# Side-chain replacements in a nanobody against a bacterial thioesterase domain

The binder, a nanobody, covers a patch of strands and adjoining loops on a bacterial thioesterase domain-containing protein. This surface mixes small and nonpolar side chains with charged ones.

Target sequence: MDYLENARRIFKEDYFATEAAGIVIDEVEPGYAKCTMPLGKIHKNAAGNVMGGAVFTLADFAFGVAANTEERVSTVSLTSEIRFIGFSKGSVLTAEARRIREGKSVAFYDVEVCDDLGTVVAKVAMTGARKVFQA

Starting nanobody: EVQLVESGGGLVQPGGSLRLSCAASGFTVSSGYVSWVRQAPGKGLEWVSYIYGPNGQINYADSVKGRFTISRDNSKNTLYLQMNSLRAEDTASYYCARPGEKGSPRVVWGQGTLVTVSS

The predicted pose of the binder on its target:
């Protein structure tokens, strides 16, 4: 199965992430995703700093991609805790979502967001609610 | 393993030109974001330019717009930075950088190449 092409097809209609924020999916495996977001004016506040909401949008999208690689599984966010660690002066943010543990109905993920200057921008702890469907 | 090797730095007079190269291995320059970043002596890192491999989208820092041109040669897996109308404030070590692969550092850096713009 080509997880990357499948994710790009499924998530292309998440327009807030893909069109408004400009997030692209670069790598996908079960329980893992890497997504990137180029930084433009729409991602920055009036002081010229990257908005926290834009950072979270990238992290949340990466989580959704990583946690929804199986045909009969739907995973949605239940809780998220974001820690904003560093201010980016870079031009591209990268989010890596990694599964920590997965049960029948709950999954735990970490997402780390860094920029192209090596700045750690945020770390996010995600809990997802899982549903497994019968065909 | 992803590796980036910069070359082409040197001493140049104001108004001069240099072309920097970044040879990539372990990934293709057509697959994602690859950036030029510089660090002036005693200063922090400053983003200069990127190219997004899949569609060729390019962007520049305001400080270099109109003077620097990023390009690539996919057959040689190499990124370039053509620097024209060089100024003293362009003096820096220049690095190419990209996001690391799974199981790698968050950002992969080259060793850098020094550009000195001086009379």
């Amino acid at each position: 199965m080509d997880y990357l092409e499948n994710a790009r097809r499924i998530f292309k209609e998440d327009y807030f992430a893909t069109e408004a924020a400009g997030i692209v999916i670069d790598e996908v495996e079960p329980g893992y995703a890497k997504c990137t977001m180029p930084l433009g004016k729409i991602h920055k506040n009036a002081a010229g700093n990257v908005m926290g909401g834009a950072v979270f949008t990238l992290a949340d999208f990466a989580f959704g991609v990583a946690a929804n690689t199986e045909e009969r599984v739907s995973t949605v966010s239940l809780t998220s805790e974001i820690r904003f660690i560093g201010f980016s002066k870079g031009s591209v943010l990268t989010a890596e979502a990694r599964r920590i543990r997965e049960g029948k109905s709950v999954a735990f993920y970490d997402v780390e967001v860094c920029d192209d200057l090596g700045t750690v921008v945020a770390k996010v702890a995600m809990t997802g609610a899982r549903k497994v469907f019968q065909a | 393993e992803v590796q980036l090797v910069e070359s082409g730095g040197g001493l140049v007079q104001p108004g001069g030109s240099l072309r920097l190269s970044c040879a990539a291995s372990g990934f293709t320059v057509s697959s994602g974001y690859v950036s030029w970043v510089r660090q002036a002596p005693g200063k922090g890192l400053e983003w200069v330019s990127y190219i997004y491999g899949p569609n060729g989208q390019i962007n520049y820092a305001d400080s270099v717009k109109g003077r620097f041109t990023i390009s690539r040669d996919n057959s040689k897996n190499t990124l370039y930075l053509q620097m024209n109308s060089l100024r003293a404030e362009d003096t820096a070590s220049y690095y190419c950088a990209r996001p690391g692969e799974k199981g790698s550092p968050r950002v992969v850096w080259g060793q850098g190449t020094l550009v000195t713009v001086s009379s």

Nothing here is measured in a lab: the structures are predicted, and each effect is judged from the model's assessment of the interface. Residues are numbered sequentially along each chain, not by an antibody scheme. Each trial makes a replacement in the parent sequence, the best design up to that point, and is compared with it.

1. Q: What does Y33I do in the binder's CDR1? A: Predicted affinity falls sharply. Binder Tyr33 rests against target Thr36, Pro38 and Val92, whereas with isoleucine the model cannot place the binder reliably. The shorter, branched side chain probably covers this patch less well than a flat ring. The parent sequence stays.

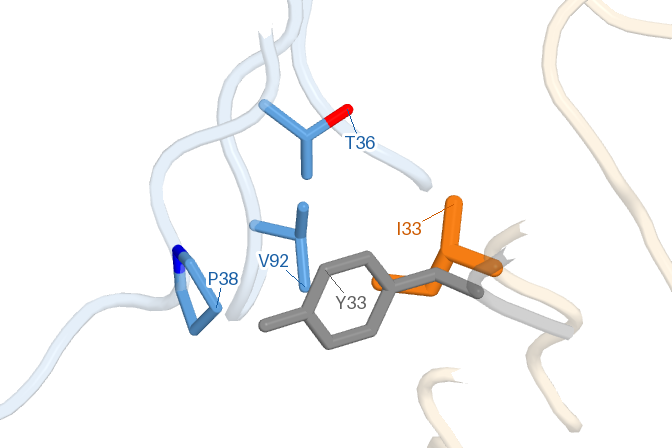
Y33I beside target Thr36, Pro38 and Val92, with the old side chain gray, the new one orange and target residues blue. Here and below, any dashes link polar atoms that lie close in one sampled model; the description keeps to bonds found in a majority of the models.

2. Q: How does S35N, also in CDR1, fare? A: It ranks far worse and is dropped. Binder Ser35 donates a hydrogen bond to target Asp116, and the variant has no dependable docking position. Asparagine can also form hydrogen bonds, so its greater bulk or different geometry is the likely problem.

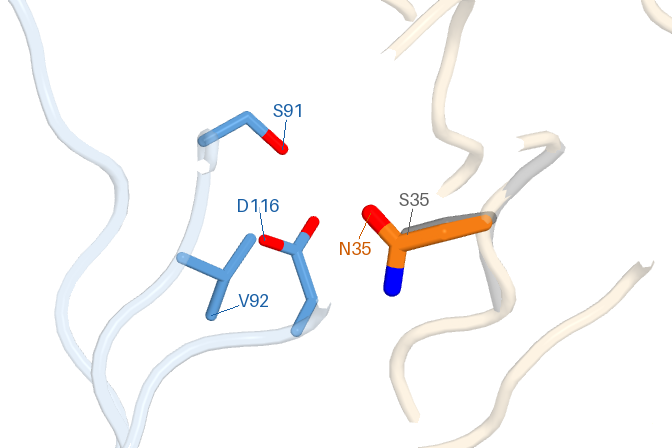
S35N laid onto the parent's pose, near target Ser91, Val92 and Asp116.

3. Q: What follows from A97K at the base of CDR3? A: The design is less likely to bind, by the model, and is set aside. Binder Ala97 only grazes target Asp116. Lysine might in principle pair with that acid, but no trustworthy complex emerges, perhaps because there is too little room for a long, charged side chain.

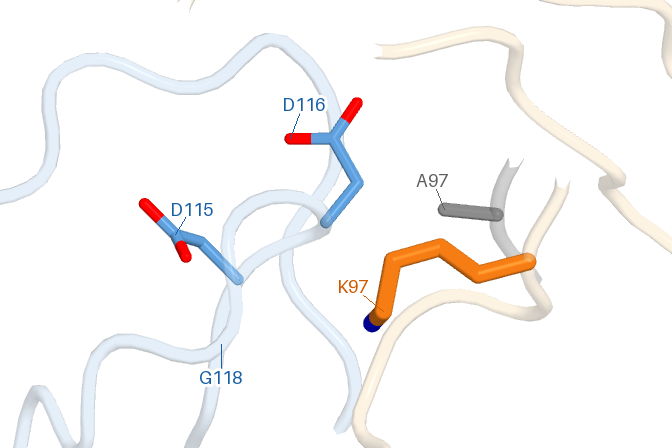
A97K near target Asp115, Asp116 and Gly118.

4. Q: What is the effect of R106P, further along CDR3? A: It is predicted to destabilize the complex greatly, so Arg106 stays. This binder arginine forms a salt bridge with target Glu112 and lies against Cys114 and Val120, though it is also near the like-charged Lys123. With proline the binder's placement becomes uncertain. Proline removes the charge, restricts the backbone and lacks an amide hydrogen, and this trial cannot separate those effects.

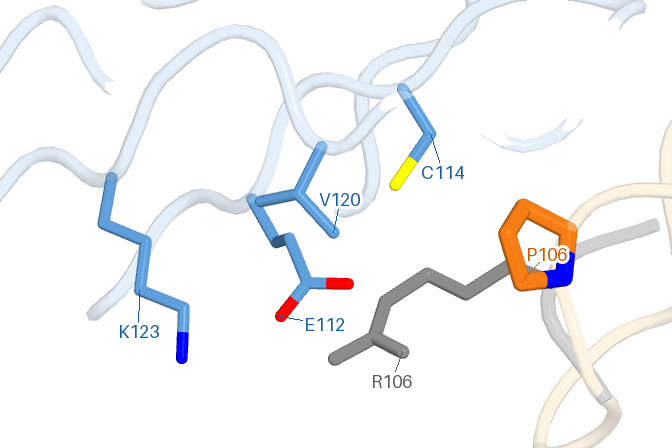
R106P with target Glu112, Cys114, Val120 and Lys123.

5. Q: What happens with Y52V in CDR2? A: Predicted affinity rises sharply, and the variant becomes the parent sequence. Binder Tyr52 leans on target Val24, while valine meets Pro38 instead. Binder Tyr33 gives up Pro38 and, along with Ser35, settles against target Asp116. Binder Trp47 trades its hydrogen bond to target Ser91 for contact with Gly90. Removing the bulky ring appears to let this whole face seat more comfortably.

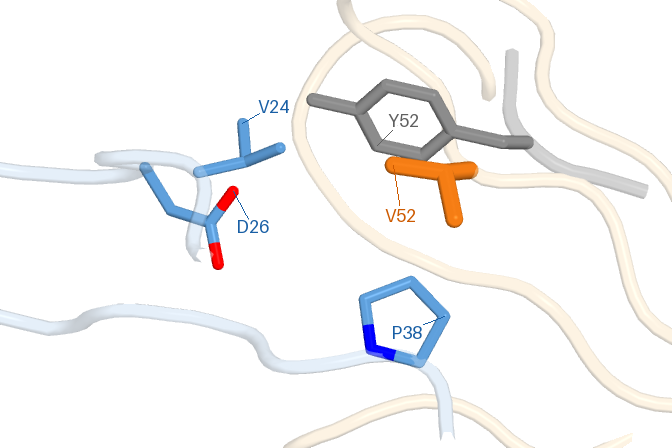
Y52V with target Val24, Asp26 and Pro38.

6. Q: How does the model judge G103S in the middle of CDR3? A: The variant ranks far worse and is not kept. Binder Gly103 only brushes target Arg98, yet with serine the model finds no convincing arrangement. So slight a contact does not explain the result. The loop may need a backbone shape that glycine adopts more easily.

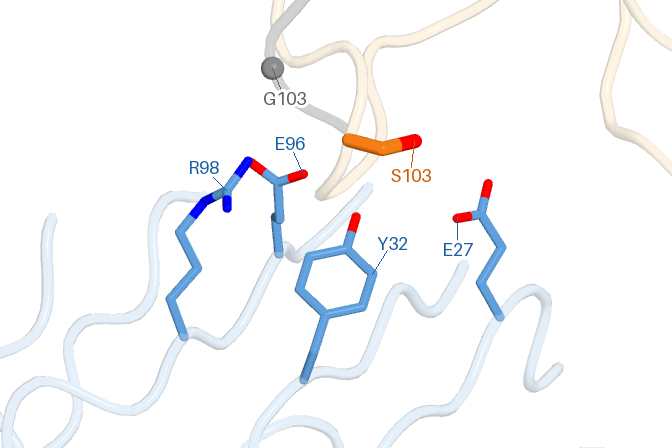
G103S laid onto the parent's pose, near target Glu27, Tyr32, Glu96 and Arg98.

7. Q: What comes of P105A in the same loop? A: The design is more likely to bind, by the model, and Ala105 is carried forward. Binder Pro105 has no consistent target contact, whereas alanine sits against target Thr94, Glu112 and Cys114 and makes a backbone hydrogen bond to Glu112.

The backbones of binder Gly103 and Ser104 gain hydrogen bonds to target Glu96 and Lys34, respectively. Binder Pro99 reaches target Thr94, while Arg106 loses its packing against target Glu112 but keeps the salt bridge. Removing the proline ring probably lets the loop lie closer to the target's strands.

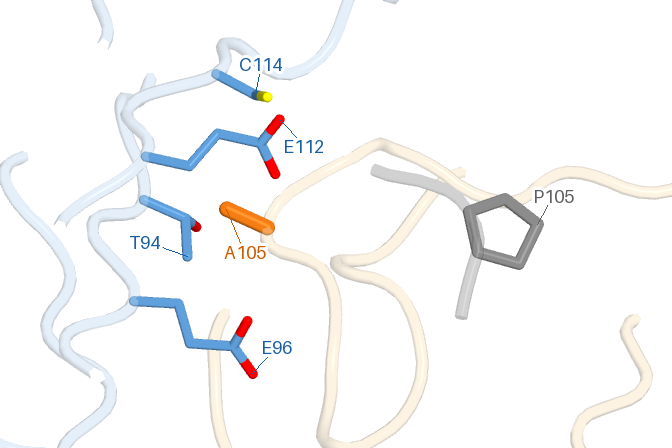
P105A with target Thr94, Glu96, Glu112 and Cys114, the old binder laid onto the new pose.

8. Q: What does Y33I do with Val52 and Ala105 in place? A: Predicted affinity falls, and Tyr33 is retained. The binder's isoleucine keeps target Thr36 and Val92 and adds Val24, Met37 and Pro38, but loses Asp116. Binder Ser31 and Tyr50 gain hydrogen bonds to target Arg8 and the Leu39 backbone, respectively, and binder Pro99 meets target Thr36.

Meanwhile, binder Ser35, Gln57 and Lys102 stop packing against target Asp116, Pro38 and Tyr32, respectively. The interface seems to shift, and the new contacts apparently do not make up for the old ones.

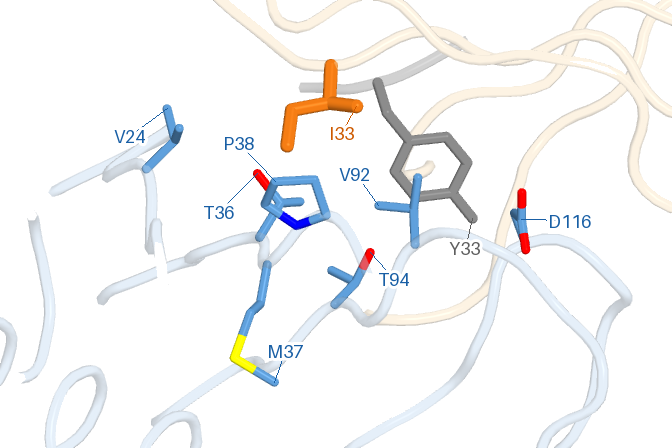
Y33I among target Val24, Thr36, Met37, Pro38, Val92 and Asp116.

9. Q: Where does Y50G in CDR2 leave the design? A: It is much less likely to bind, by the model, so the parent sequence stands. Binder Tyr50 covers target Pro38, Ser91 and Val92, and the glycine variant cannot be docked with confidence. Removing the side chain presumably leaves a gap over this largely nonpolar patch.

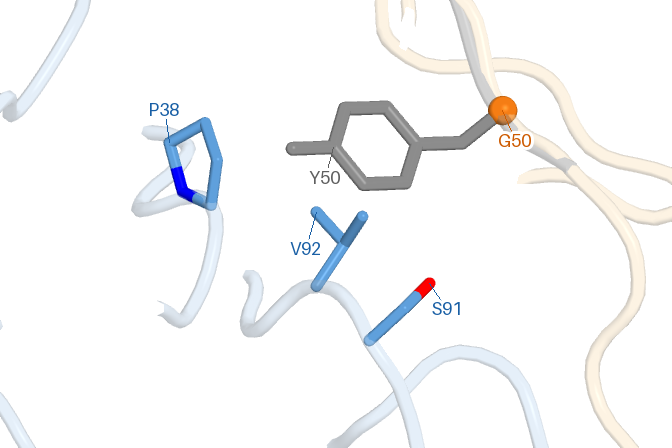
Y50G laid onto the parent's pose, with target Pro38, Ser91 and Val92.

10. Q: How does G100D in CDR3 compare? A: It ranks worse and is discarded. Either residue at binder position 100 makes a backbone hydrogen bond to target Lys34, and aspartate adds no salt bridge. Binder Trp47 regains its hydrogen bond to target Ser91 and loses contact with Gly90. These small changes offer no clear explanation, though an unpaired charge or reduced backbone freedom could contribute.

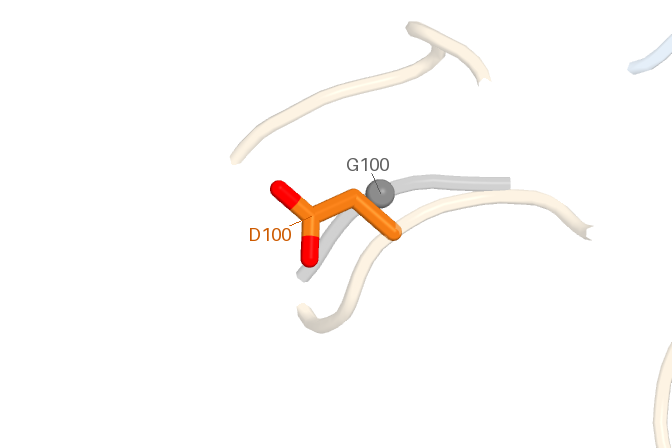
G100D, with no target residue close enough to be drawn.

11. Q: What is the effect of R106G in CDR3? A: Predicted affinity is about the same, and Arg106 remains. Glycine gives up the salt bridge to target Glu112 and nearly all contact with Cys114, but also removes the positive charge near target Lys123. Binder Pro54 gains contact with target Arg8, and binder Leu45 loses target Leu117.

The arginine side chain thus looks dispensable here, perhaps because attraction and repulsion offset each other. That points to backbone restriction as the trouble with proline in trial 4, although the parent sequence was different.

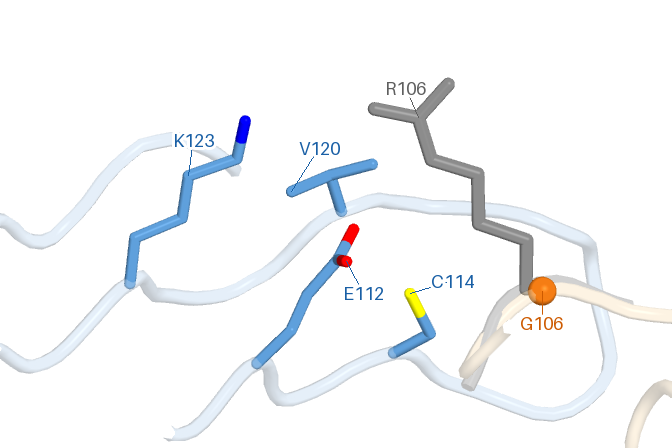
R106G with target Glu112, Cys114, Val120 and Lys123.

12. Q: What happens with Y33D in CDR1? A: The replacement is predicted to destabilize the complex severely and is rejected. Binder Tyr33 lies against target Thr36, Val92 and Asp116, while aspartate yields no reliable pose. It probably both uncovers the nonpolar surface and brings a negative charge toward target Asp116.

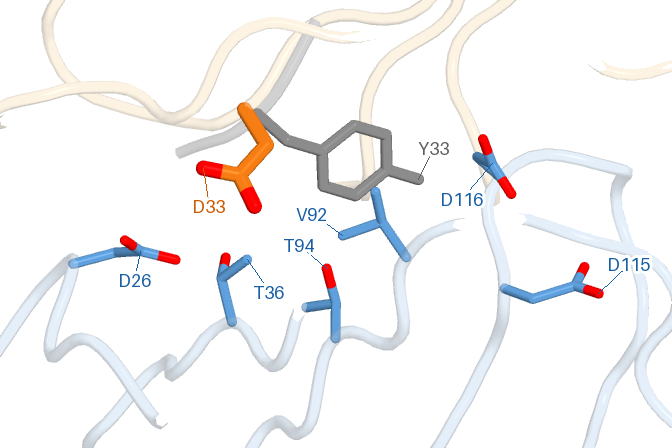
Y33D laid onto the parent's pose, near target Thr36, Val92, Asp115 and Asp116.

13. Q: How does V52I fare in CDR2? A: It ranks about level with the parent sequence, which keeps valine. In this parent, binder Val52 makes only glancing contact with target Val24, Thr36 and Pro38. Isoleucine sits more fully against target Pro38 and Val92, with no predicted benefit. Either branched aliphatic side chain seems to suit the space better than tyrosine.

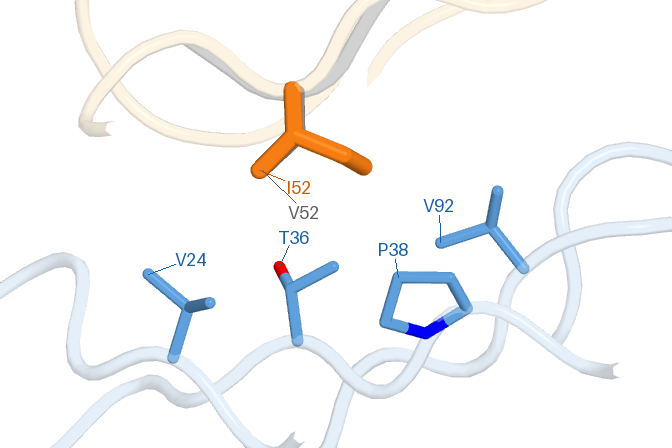
V52I with target Val24, Thr36, Pro38 and Val92.

14. Q: Where does Y50L in CDR2 leave the design? A: Predicted affinity rises, and Leu50 joins the parent sequence. Leucine covers the same target residues as tyrosine, namely Pro38, Ser91 and Val92, while binder Val107 loses contact with target Gly118. The contacts alone do not account for the gain. Together with the glycine result, it suggests that this site needs nonpolar bulk but not an aromatic ring.

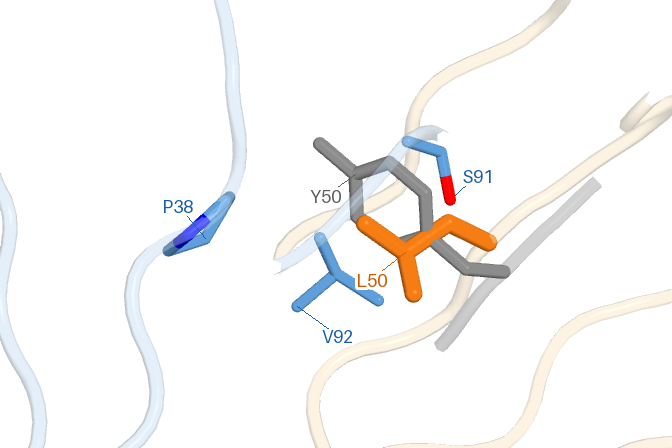
Y50L with target Pro38, Ser91 and Val92.

15. Q: What does Y33D do alongside Leu50? A: The design ranks far worse, and Tyr33 stays. The binder's tyrosine still touches target Thr36, Val92 and Asp116, and aspartate again leaves the binder without a well-defined position. A short acid beside another acid seems a poor match in either background.

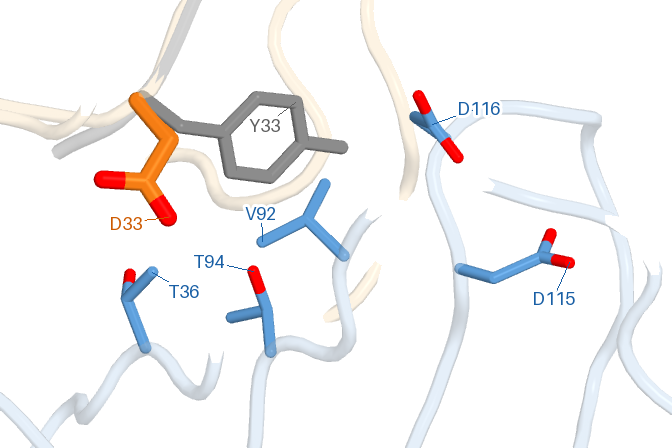
Y33D laid onto the parent's pose, near target Thr36, Val92, Thr94 and Asp116.

16. Q: And what does Y33I do alongside Leu50? A: Predicted affinity drops steeply, leaving the parent sequence unchanged. No credible complex takes the place of the one in which binder Tyr33 meets target Thr36, Val92 and Asp116. The shifted arrangement of trial 8 includes a hydrogen bond from binder Tyr50, which leucine's side chain cannot make, and that may explain the larger penalty.

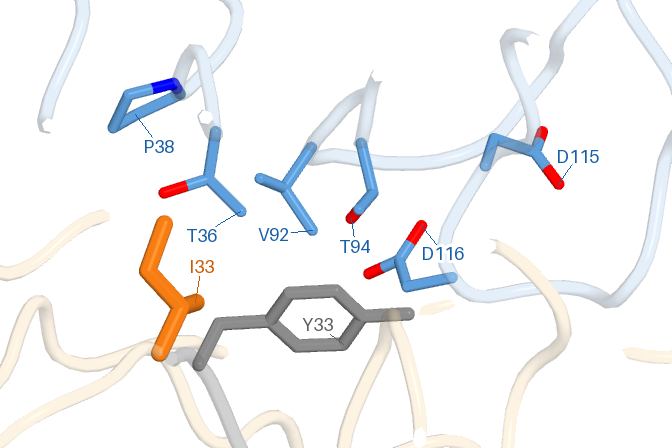
Y33I near target Thr36, Pro38, Val92 and Asp116.

17. Q: What comes of K102R in CDR3? A: The design is about as likely to bind as before, by the model, and Lys102 is kept. Both side chains form a salt bridge with target Glu29 and lie along Tyr32. The variant also shows a backbone hydrogen bond from binder Ala105 to target Glu112. Either long, positive side chain appears to serve.

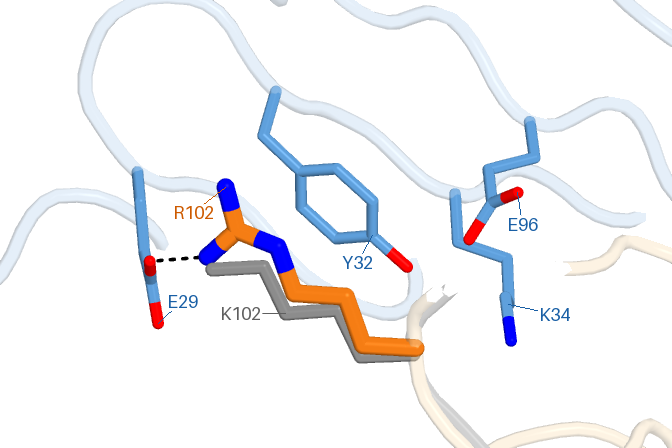
K102R with target Glu29, Tyr32, Lys34 and Glu96.

The best design carries Y52V+P105A+Y50L. It ranks far better than the starting nanobody, and the model is confident in its interface.

Final nanobody: EVQLVESGGGLVQPGGSLRLSCAASGFTVSSGYVSWVRQAPGKGLEWVSLIVGPNGQINYADSVKGRFTISRDNSKNTLYLQMNSLRAEDTASYYCARPGEKGSARVVWGQGTLVTVSS

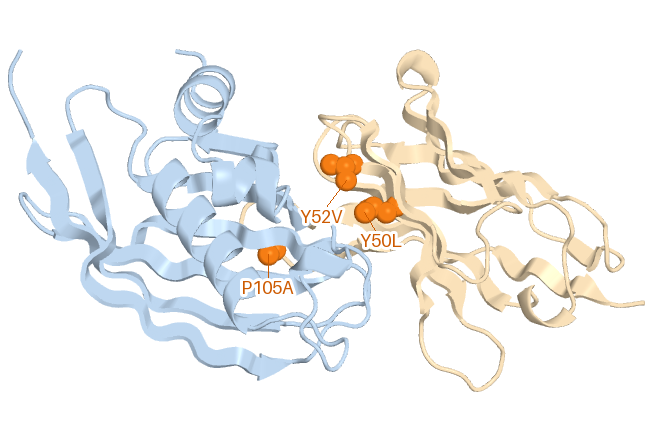
The whole final complex, with the target pale blue, the binder pale orange and the side chains that differ from the start as orange spheres.

## What this target wants from a binder

Over target Thr36, Pro38, Ser91 and Val92, the predictions favor tyrosine at binder position 33, leucine at 50, and valine or isoleucine at 52. Beside these, the small Ser35 hydrogen-bonds to target Asp116. The binder's framework adds Trp47 on target Gly90 and Ser91, and Val37, Leu45 and Trp109 on target Leu117, though no trial replaces these.

In CDR3, the predictions favor glycine at 100 and 103 and alanine at 105. The loop's backbone bonds to target Lys34 and Glu96, while binder Ala105 rests on target Thr94, Glu112 and Cys114. Lysine or arginine at 102 pairs with target Glu29, whereas position 106 does as well with glycine as with arginine.

The predictions argue against isoleucine or aspartate at binder position 33, asparagine at 35, glycine at 50 and tyrosine at 52. In CDR3, they disfavor lysine at 97, aspartate at 100, serine at 103 and proline at 105 or 106.